Side-chain variants of a nanobody designed against an HxlR family regulator

The target is a bacterial DNA-binding transcriptional regulator of the HxlR family.

Target sequence: MTSSVTTYQCSVAATVDVAGGKWKPLIVHYLMDGTKRFGELQRLIGTVTQRSLTLQLRELESHGIVTREVFAEVPPRVEYTLTPFGKTLAPVLEAMKKWGDAYIERLEQPGCR

Starting nanobody, numbered sequentially along the chain: EVQLVESGGRLVRTGGSLRLSCAASGFTVSDYSHGWFRQAPGKEREVVAAIWIGGTSTWHADSVKGRFTISRDNAKNTVYLQMNSLKPEDTAVYYCAANDGEIWKESNINYWGQGTQVTVSS

Modelled complex:
């Protein structure tokens, strides 16, 4: 049992901790094509509450996946951008999508309900 | 029950100072971002200062920057607005707000105080 910061039982657990769950993969997905405002992310995801989205974004920030910037205008505008490290999640998201596509297709099969 | 109660509004002369307090009950102030809005007669309610979850990030509107300072005291479950170098243009009802998101439109605010009147005279 050794760790300077966090001890992970396996590397999959590290990925889940940093970028897993219901909302974080979707947040990272929508940030791949550029910087978004908070309201844009909320609309793109569709069902996330502002409380949940706030907490998820702060965790992603704390893990170095996104940066948050507050602009001086009135009212203040807050924007989120993937870091270079955060962008390295792209292959992980693609693998998730590929598996998900196959799963959705299976659900349309008769007798596999 | 959730409440935000503002206090400290009064009549002061131009150049004076005032501290507004916003005591929270029914929730912990560190779980929300907080802001101060003001509404002058015949004008829209506008946000003038914000302090985000975590308490280290603050924002102030240009019209009050350098004169007003938002802060909070977690032990007292209270948010403050220190107002210095007051001008007649600062005359308004001041409202405390709690926000669990990042958008500072009235429709996105979770809880409002009832307001406290600040009047600045020459």
């Amino acid at each position: 049992m050794t760790s300077s910061v966090t001890t992970y039982q396996c590397s999959v657990a590290a990925t889940v901790d940093v970028a897993g769950g219901k909302w974080k993969p979707l947040i990272v997905h929508y940030l791949m094509d550029g910087t978004k405002r908070f309201g844009e992310l909320q609309r793109l995801i569709g069902t996330v509450t502002q409380r949940s989205l706030t907490l998820q974004l702060r965790e992603l920030e704390s893990h170095g996946i996104v940066t948050r910037e507050v602009f001086a205008e009135v009212p203040p505008r807050v924007e989120y951008t993937l870091t270079p490290f955060g962008k390295t999640l792209a292959p992980v998201l693609e693998a998730m999508k590929k598996w998900g596509d196959a799963y959705i297709e299976r659900l349309e099969q008769p007798g596999c309900r | 029950e959730v409440q935000l109660v503002e206090s400290g509004g009064r009549l002061v002369r131009t150049g004076g100072s005032l501290r507004l307090s916003c005591a929270a009950s029914g929730f912990t102030v560190s779980d929300y971002s907080h802001g101060w809005f003001r509404q002058a007669p015949g004008k829209e309610r506008e946000v003038v200062a914000a302090i985000w979850i975590g308490g280290t990030s603050t924002w102030h509107a240009d019209s009050v920057k350098g004169r007003f300072t938002i802060s909070r005291d977690n032990a007292k479950n209270t948010v403050y607005l220190q107002m210095n170098s007051l001008k007649p243009e600062d005359t308004a009802v001041y409202y405390c707000a709690a926000n669990d998101g990042e958008i500072w439109k009235e429709s996105n605010i979770n809880y409002w105080g009832q307001g406290t009147q600040v009047t600045v005279s020459s």

All structures and effects on binding described here are computed estimates, and none has been measured.

1. Relative to the starting design, which serves as the first parent, Y32T+W52E+W104M is computed to be strongly unfavorable. In the parent, W52 of CDR2 lies against target R68, V70, P76 and V78, W104 of CDR3 rests on target P76, and Y32 of CDR1 only grazes target R51. The variant cannot be placed reliably on the target. Taking large rings away from a mostly nonpolar patch is a plausible cause, although no mutation is isolated.

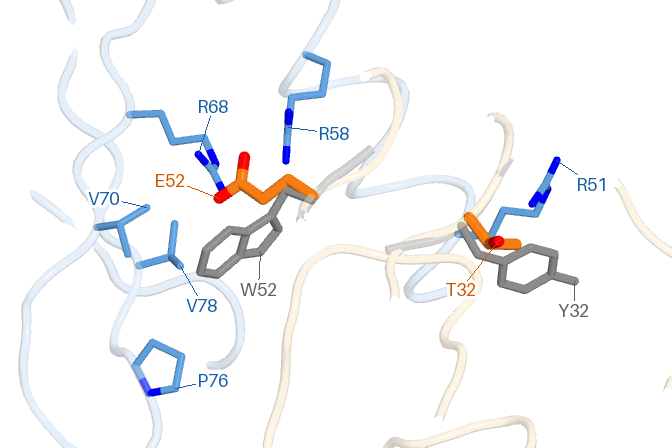
W52E and Y32T overlaid on the parent's pose near target R51, R68, V70, P76 and V78, with old side chains gray, new ones orange and target residues blue. Only one of the repeated predictions is pictured each time, with dashes for its possible hydrogen bonds; a bond that most other predictions lack is treated as absent in the text.

2. Y32R+D100Y+G101K is also computed to be very unfavorable. In the parent's CDR3, D100 hydrogen-bonds to target Q50, lies against Q50 and R51, and bonds through its backbone to T54, while binder G101 sits close to target F38, Q50 and T54. No dependable binding mode emerges for the variant. Added bulk in the loop and added positive charge near target R51 could each contribute.

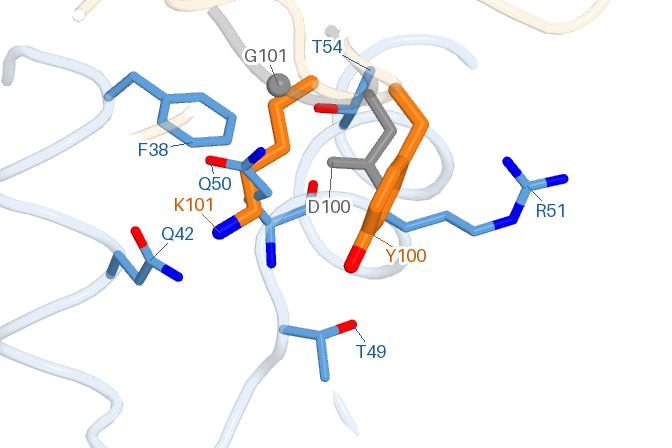
D100Y and G101K overlaid on the parent's pose, with target F38, Q50, R51 and T54.

3. The single CDR2 mutation W59G has a large unfavorable computed effect. The parent's tryptophan covers V74 and P76 in a target loop and hydrogen-bonds to the backbone of target A72. With glycine, the position of the nanobody becomes uncertain, which suggests that this loop needs a substantial side chain against it.

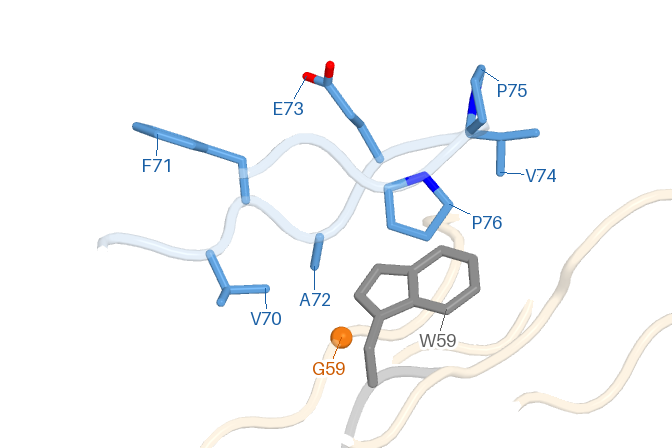
W59G beside the target segment from V70 to P76.

4. In CDR3, N99I is computed to be markedly unfavorable. The parent's asparagine hydrogen-bonds to target Q50, whereas the variant yields no trustworthy complex. Isoleucine is similar in size but has no polar side-chain group, so the missing amide, or the branching close to the backbone, may be responsible.

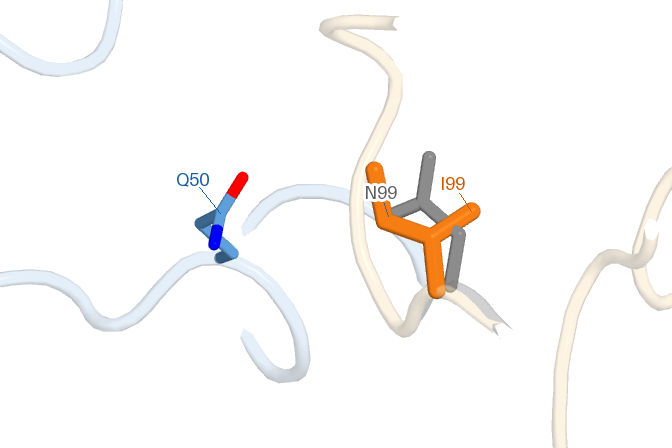
N99I beside target Q50.

5. N108D, further along CDR3, is computed to be highly unfavorable. Binder N108 hydrogen-bonds to target Q50 through its side chain and its backbone, and the aspartate variant has no well-defined placement. The shape hardly changes, so the likely cost is the exchange of a neutral hydrogen-bond donor for a charged group that can only accept.

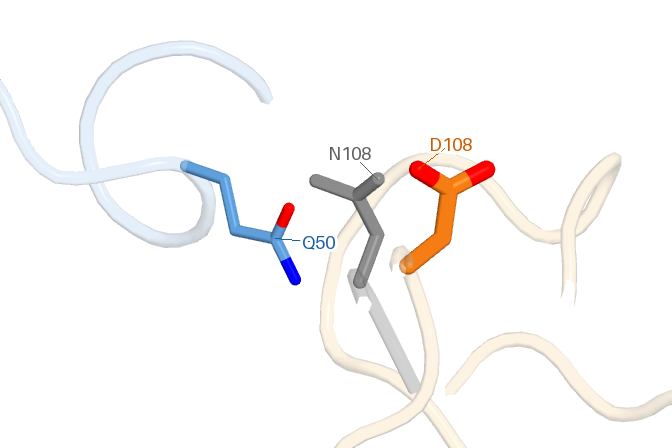
N108D overlaid on the parent's pose, next to target Q50.

6. D31T+W52F+K105Y is computed to be favorable and becomes the parent. Where binder D31 only brushes target R51, T31 forms a backbone hydrogen bond to it, and the neighboring binder Y32 settles against the same arginine. Binder Y105 reaches target P75, whereas the lysine has no stable partner. The smaller F52 retains target R68 and V70 but gives up P76 and V78. Binder W59 also loses its bond to target A72, and binder D100 its contacts with target Q50. The gain belongs to the combination and need not mean that every mutation helps.

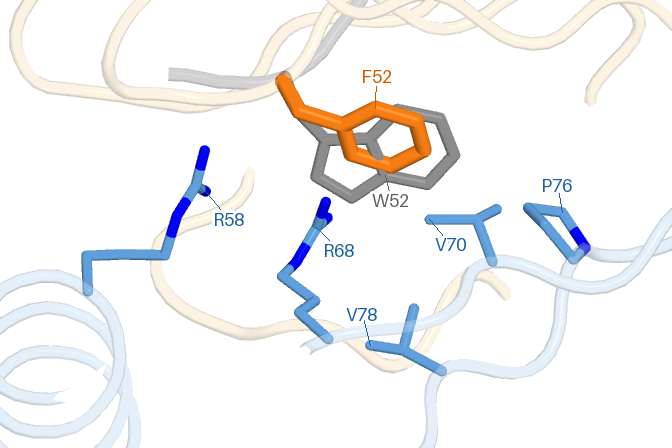
W52F among target R58, R68, V70, P76 and V78.

7. On this parent, W104F is computed to be unfavorable. Either ring rests on target P76, so the local contact does not explain the result. Elsewhere, binder Y32 and I53 lose their packing against target R51 and R58, respectively, while binder F52, S57 and W59 gain contacts. The smaller ring may shift how the nanobody sits.

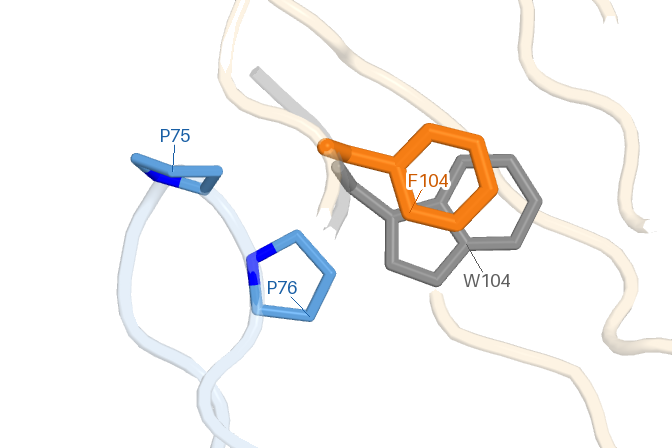
W104F beside target P75 and P76.

8. The CDR3 mutation I103E is computed to be strongly favorable and is carried forward. Like the isoleucine, the glutamate lies against target F38, but it also hydrogen-bonds to the backbone of target G39. Its methylene groups apparently preserve the packing while its carboxylate satisfies a backbone NH near the start of a helix. Binder S57 gains a bond to target R68, binder W59 a bond to the backbone of target F71, and binder F52 a contact with target V78, although CDR1 loosens from target R51.

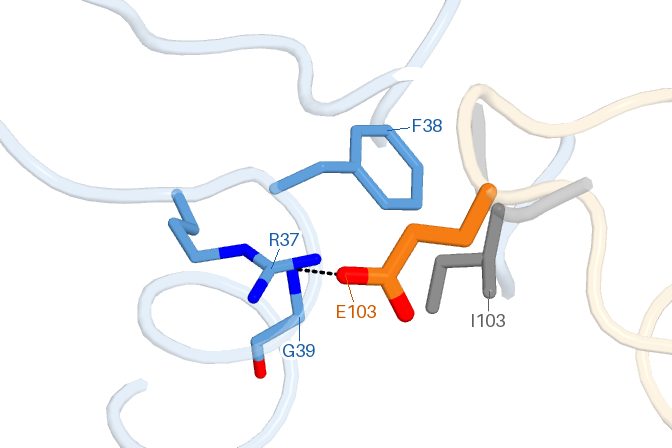
I103E with target R37, F38 and G39.

9. For T31D+E102L+E103L, the computed effect is severely unfavorable. The parent's E102 forms salt bridges with target R58 and R68, hydrogen-bonds to Y80 and nestles against F38, V78 and Y80. Leucines can supply neither these polar interactions nor the bond from binder E103 to target G39, and the variant has no reliable docked arrangement. Since binder T31 is only marginally in contact with target R51, the glutamates are the likelier source of the loss.

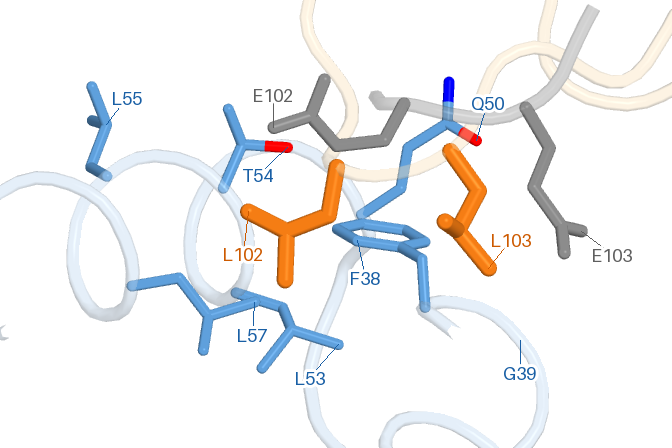
E102L and E103L overlaid on the parent's pose, with target F38, G39, Q50 and T54.

10. S57P+D100E+N108H is computed to be unfavorable. Binder P57 trades the serine's hydrogen bond to target R68 for contact with target V70. Binder E100 keeps the contacts with target R51 and T54 but not the bond to Q50, which binder H108 scarcely reaches. The bond from binder N99 to that glutamine also disappears, as does the salt bridge from binder E102 to target R58. New contacts from CDR1 to target R51 and from binder N110 to target Q50 seem insufficient compensation.

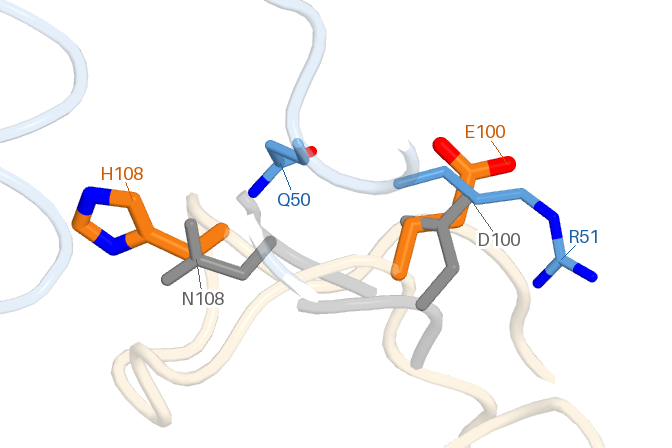
D100E and N108H near target Q50 and R51.

11. Made alone, S57R is computed to be unfavorable. The arginine forms a salt bridge with target E61, but it replaces the serine's hydrogen bond to target R68 with a close approach of like charges. That repulsion, along with lost contacts at binder F52, W59 and E103, probably outweighs the new ion pair.

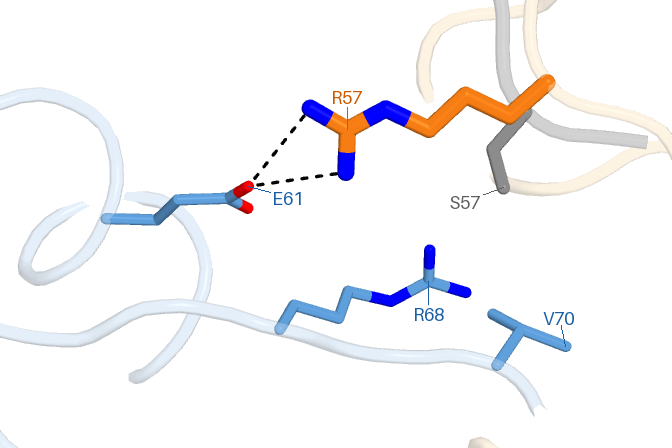
S57R with target E61, R68 and V70.

12. D100W is computed to be unfavorable by a wide margin. The tryptophan preserves the packing against target R51 and the backbone bond to target T54, but lacks the aspartate's bond to target Q50. Binder N99 also releases that glutamine as binder N110 picks it up, and binder S57 and W59 lose their bonds to target R68 and F71. The bulky ring appears to disturb the interface well beyond its own site.

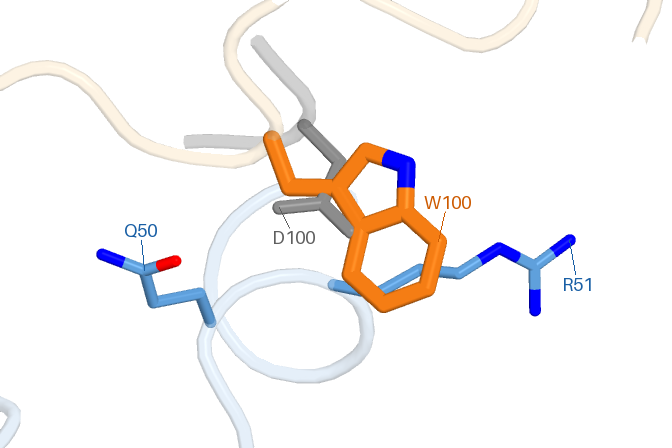
D100W beside target Q50 and R51.

13. F52W, which restores the starting residue, is computed to be favorable and gives the next parent. The indole keeps the phenylalanine's contacts with target R68, V70 and V78 and extends to P76, so fuller coverage of this patch is a reasonable explanation. Target R51 also gains hydrogen bonds from binder T31 and Y32 and a salt bridge from binder D100, while binder E102 loses contact with target V78. In hindsight, variant 6 may have improved despite W52F.

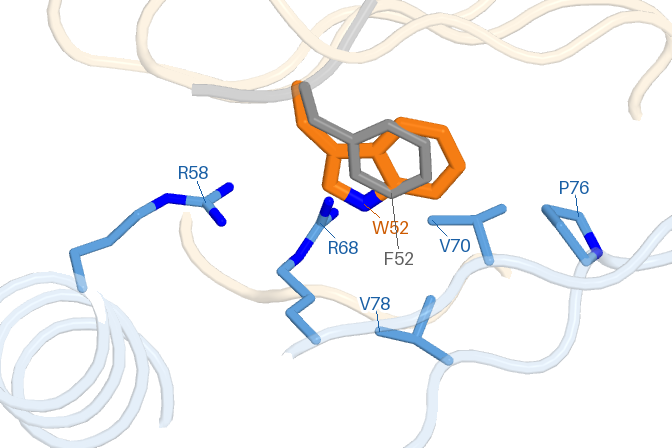
F52W among target R58, R68, V70, P76 and V78.

14. Against this parent, T31D+W52F+N108D is computed to be strongly unfavorable. Binder D31 keeps the backbone bond to target R51, but binder F52 no longer reaches target P76 or V78. Binder D108 hardly meets target Q50, which also loses its bonds from binder N99 and D100. W52F and N108D are the probable causes, since phenylalanine and aspartate fare worse at these positions in single comparisons (variants 13 and 5).

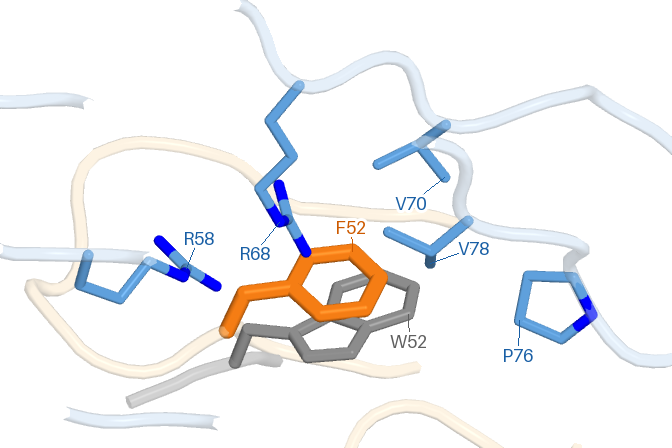
W52F with target R58, R68, V70, P76 and V78.

15. The computed effect of E103A is unfavorable. In the current parent, E103 forms a salt bridge with target R37 in addition to its contact with F38 and its bond to G39. Alanine retains only a glancing contact with target F38. No other contacts change, which supports a direct contribution from the glutamate side chain.

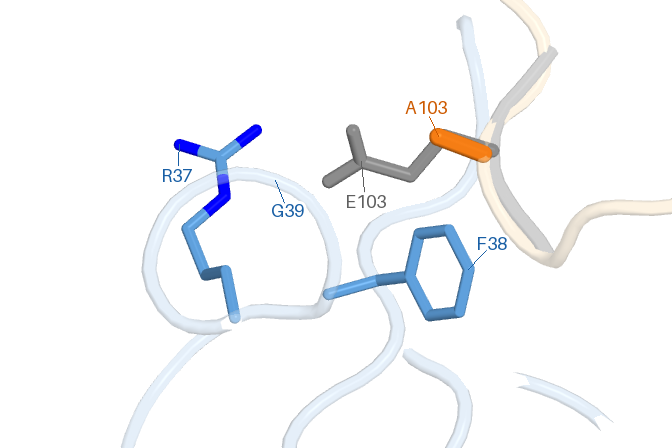
E103A with target R37, F38 and G39.

16. The CDR2 combination I53D+S57W+W59F is computed to be unfavorable. Binder D53 forms a salt bridge with target R58, which the isoleucine only skims, and binder W57 lies across target R58, E61 and R68 in place of the serine's hydrogen bond. Binder F59 keeps target P76 but exchanges V70 and V74 for A72 and E73. Meanwhile, binder W52 loses target V78, binder D100 its backbone bond to target T54, and binder E103 its salt bridge to target R37. The new contacts seem to come at the expense of more useful ones, though no single mutation can be blamed.

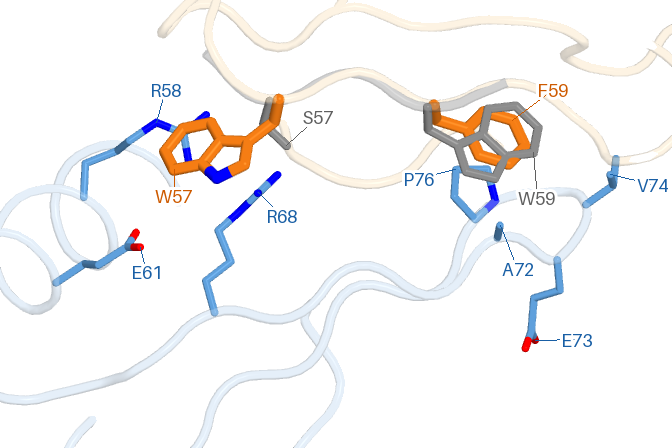
W59F and S57W near target R58, E61, R68, A72, E73, V74 and P76.

The best design overall is variant 13, which differs from the start by D31T+I103E+K105Y and is computed to be far more favorable, with a confidently predicted interface.

Final sequence: EVQLVESGGRLVRTGGSLRLSCAASGFTVSTYSHGWFRQAPGKEREVVAAIWIGGTSTWHADSVKGRFTISRDNAKNTVYLQMNSLKPEDTAVYYCAANDGEEWYESNINYWGQGTQVTVSS

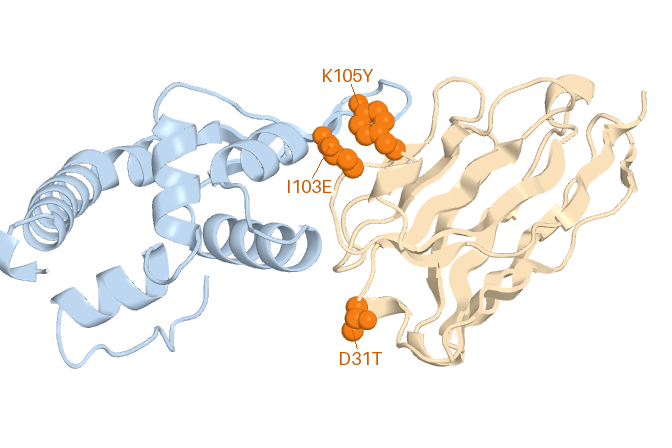
The whole final complex, with the target pale blue, the binder pale orange and the side chains that differ from the start as orange spheres.

The predictions favor a binder that offers this target acidic side chains from CDR3. Binder E102 pairs with target R58 and R68, and binder D100 with target R51. Binder E103, the source of the largest isolated gain, engages target R37, F38 and G39 and is preferred to isoleucine or alanine. Around target Q50, the preference is for the compact polar binder residues N99, D100 and N108. Acidity is therefore not welcome everywhere, as position 108 does much better with an amide.

On the target's strand and loop surface from R68 to V78, the predictions favor large aromatic rings, namely tryptophans at binder positions 52, 59 and 104, with a small hydrogen-bonding serine at 57. Binder T31 and Y105 add contacts with target R51 and with target R37 and P75, respectively, although neither is tested alone. The changes to avoid for predicted binding are shrinking the tryptophans, making the CDR3 acids or N99 nonpolar, adding bulk at position 100, and placing a positive charge beside target R68.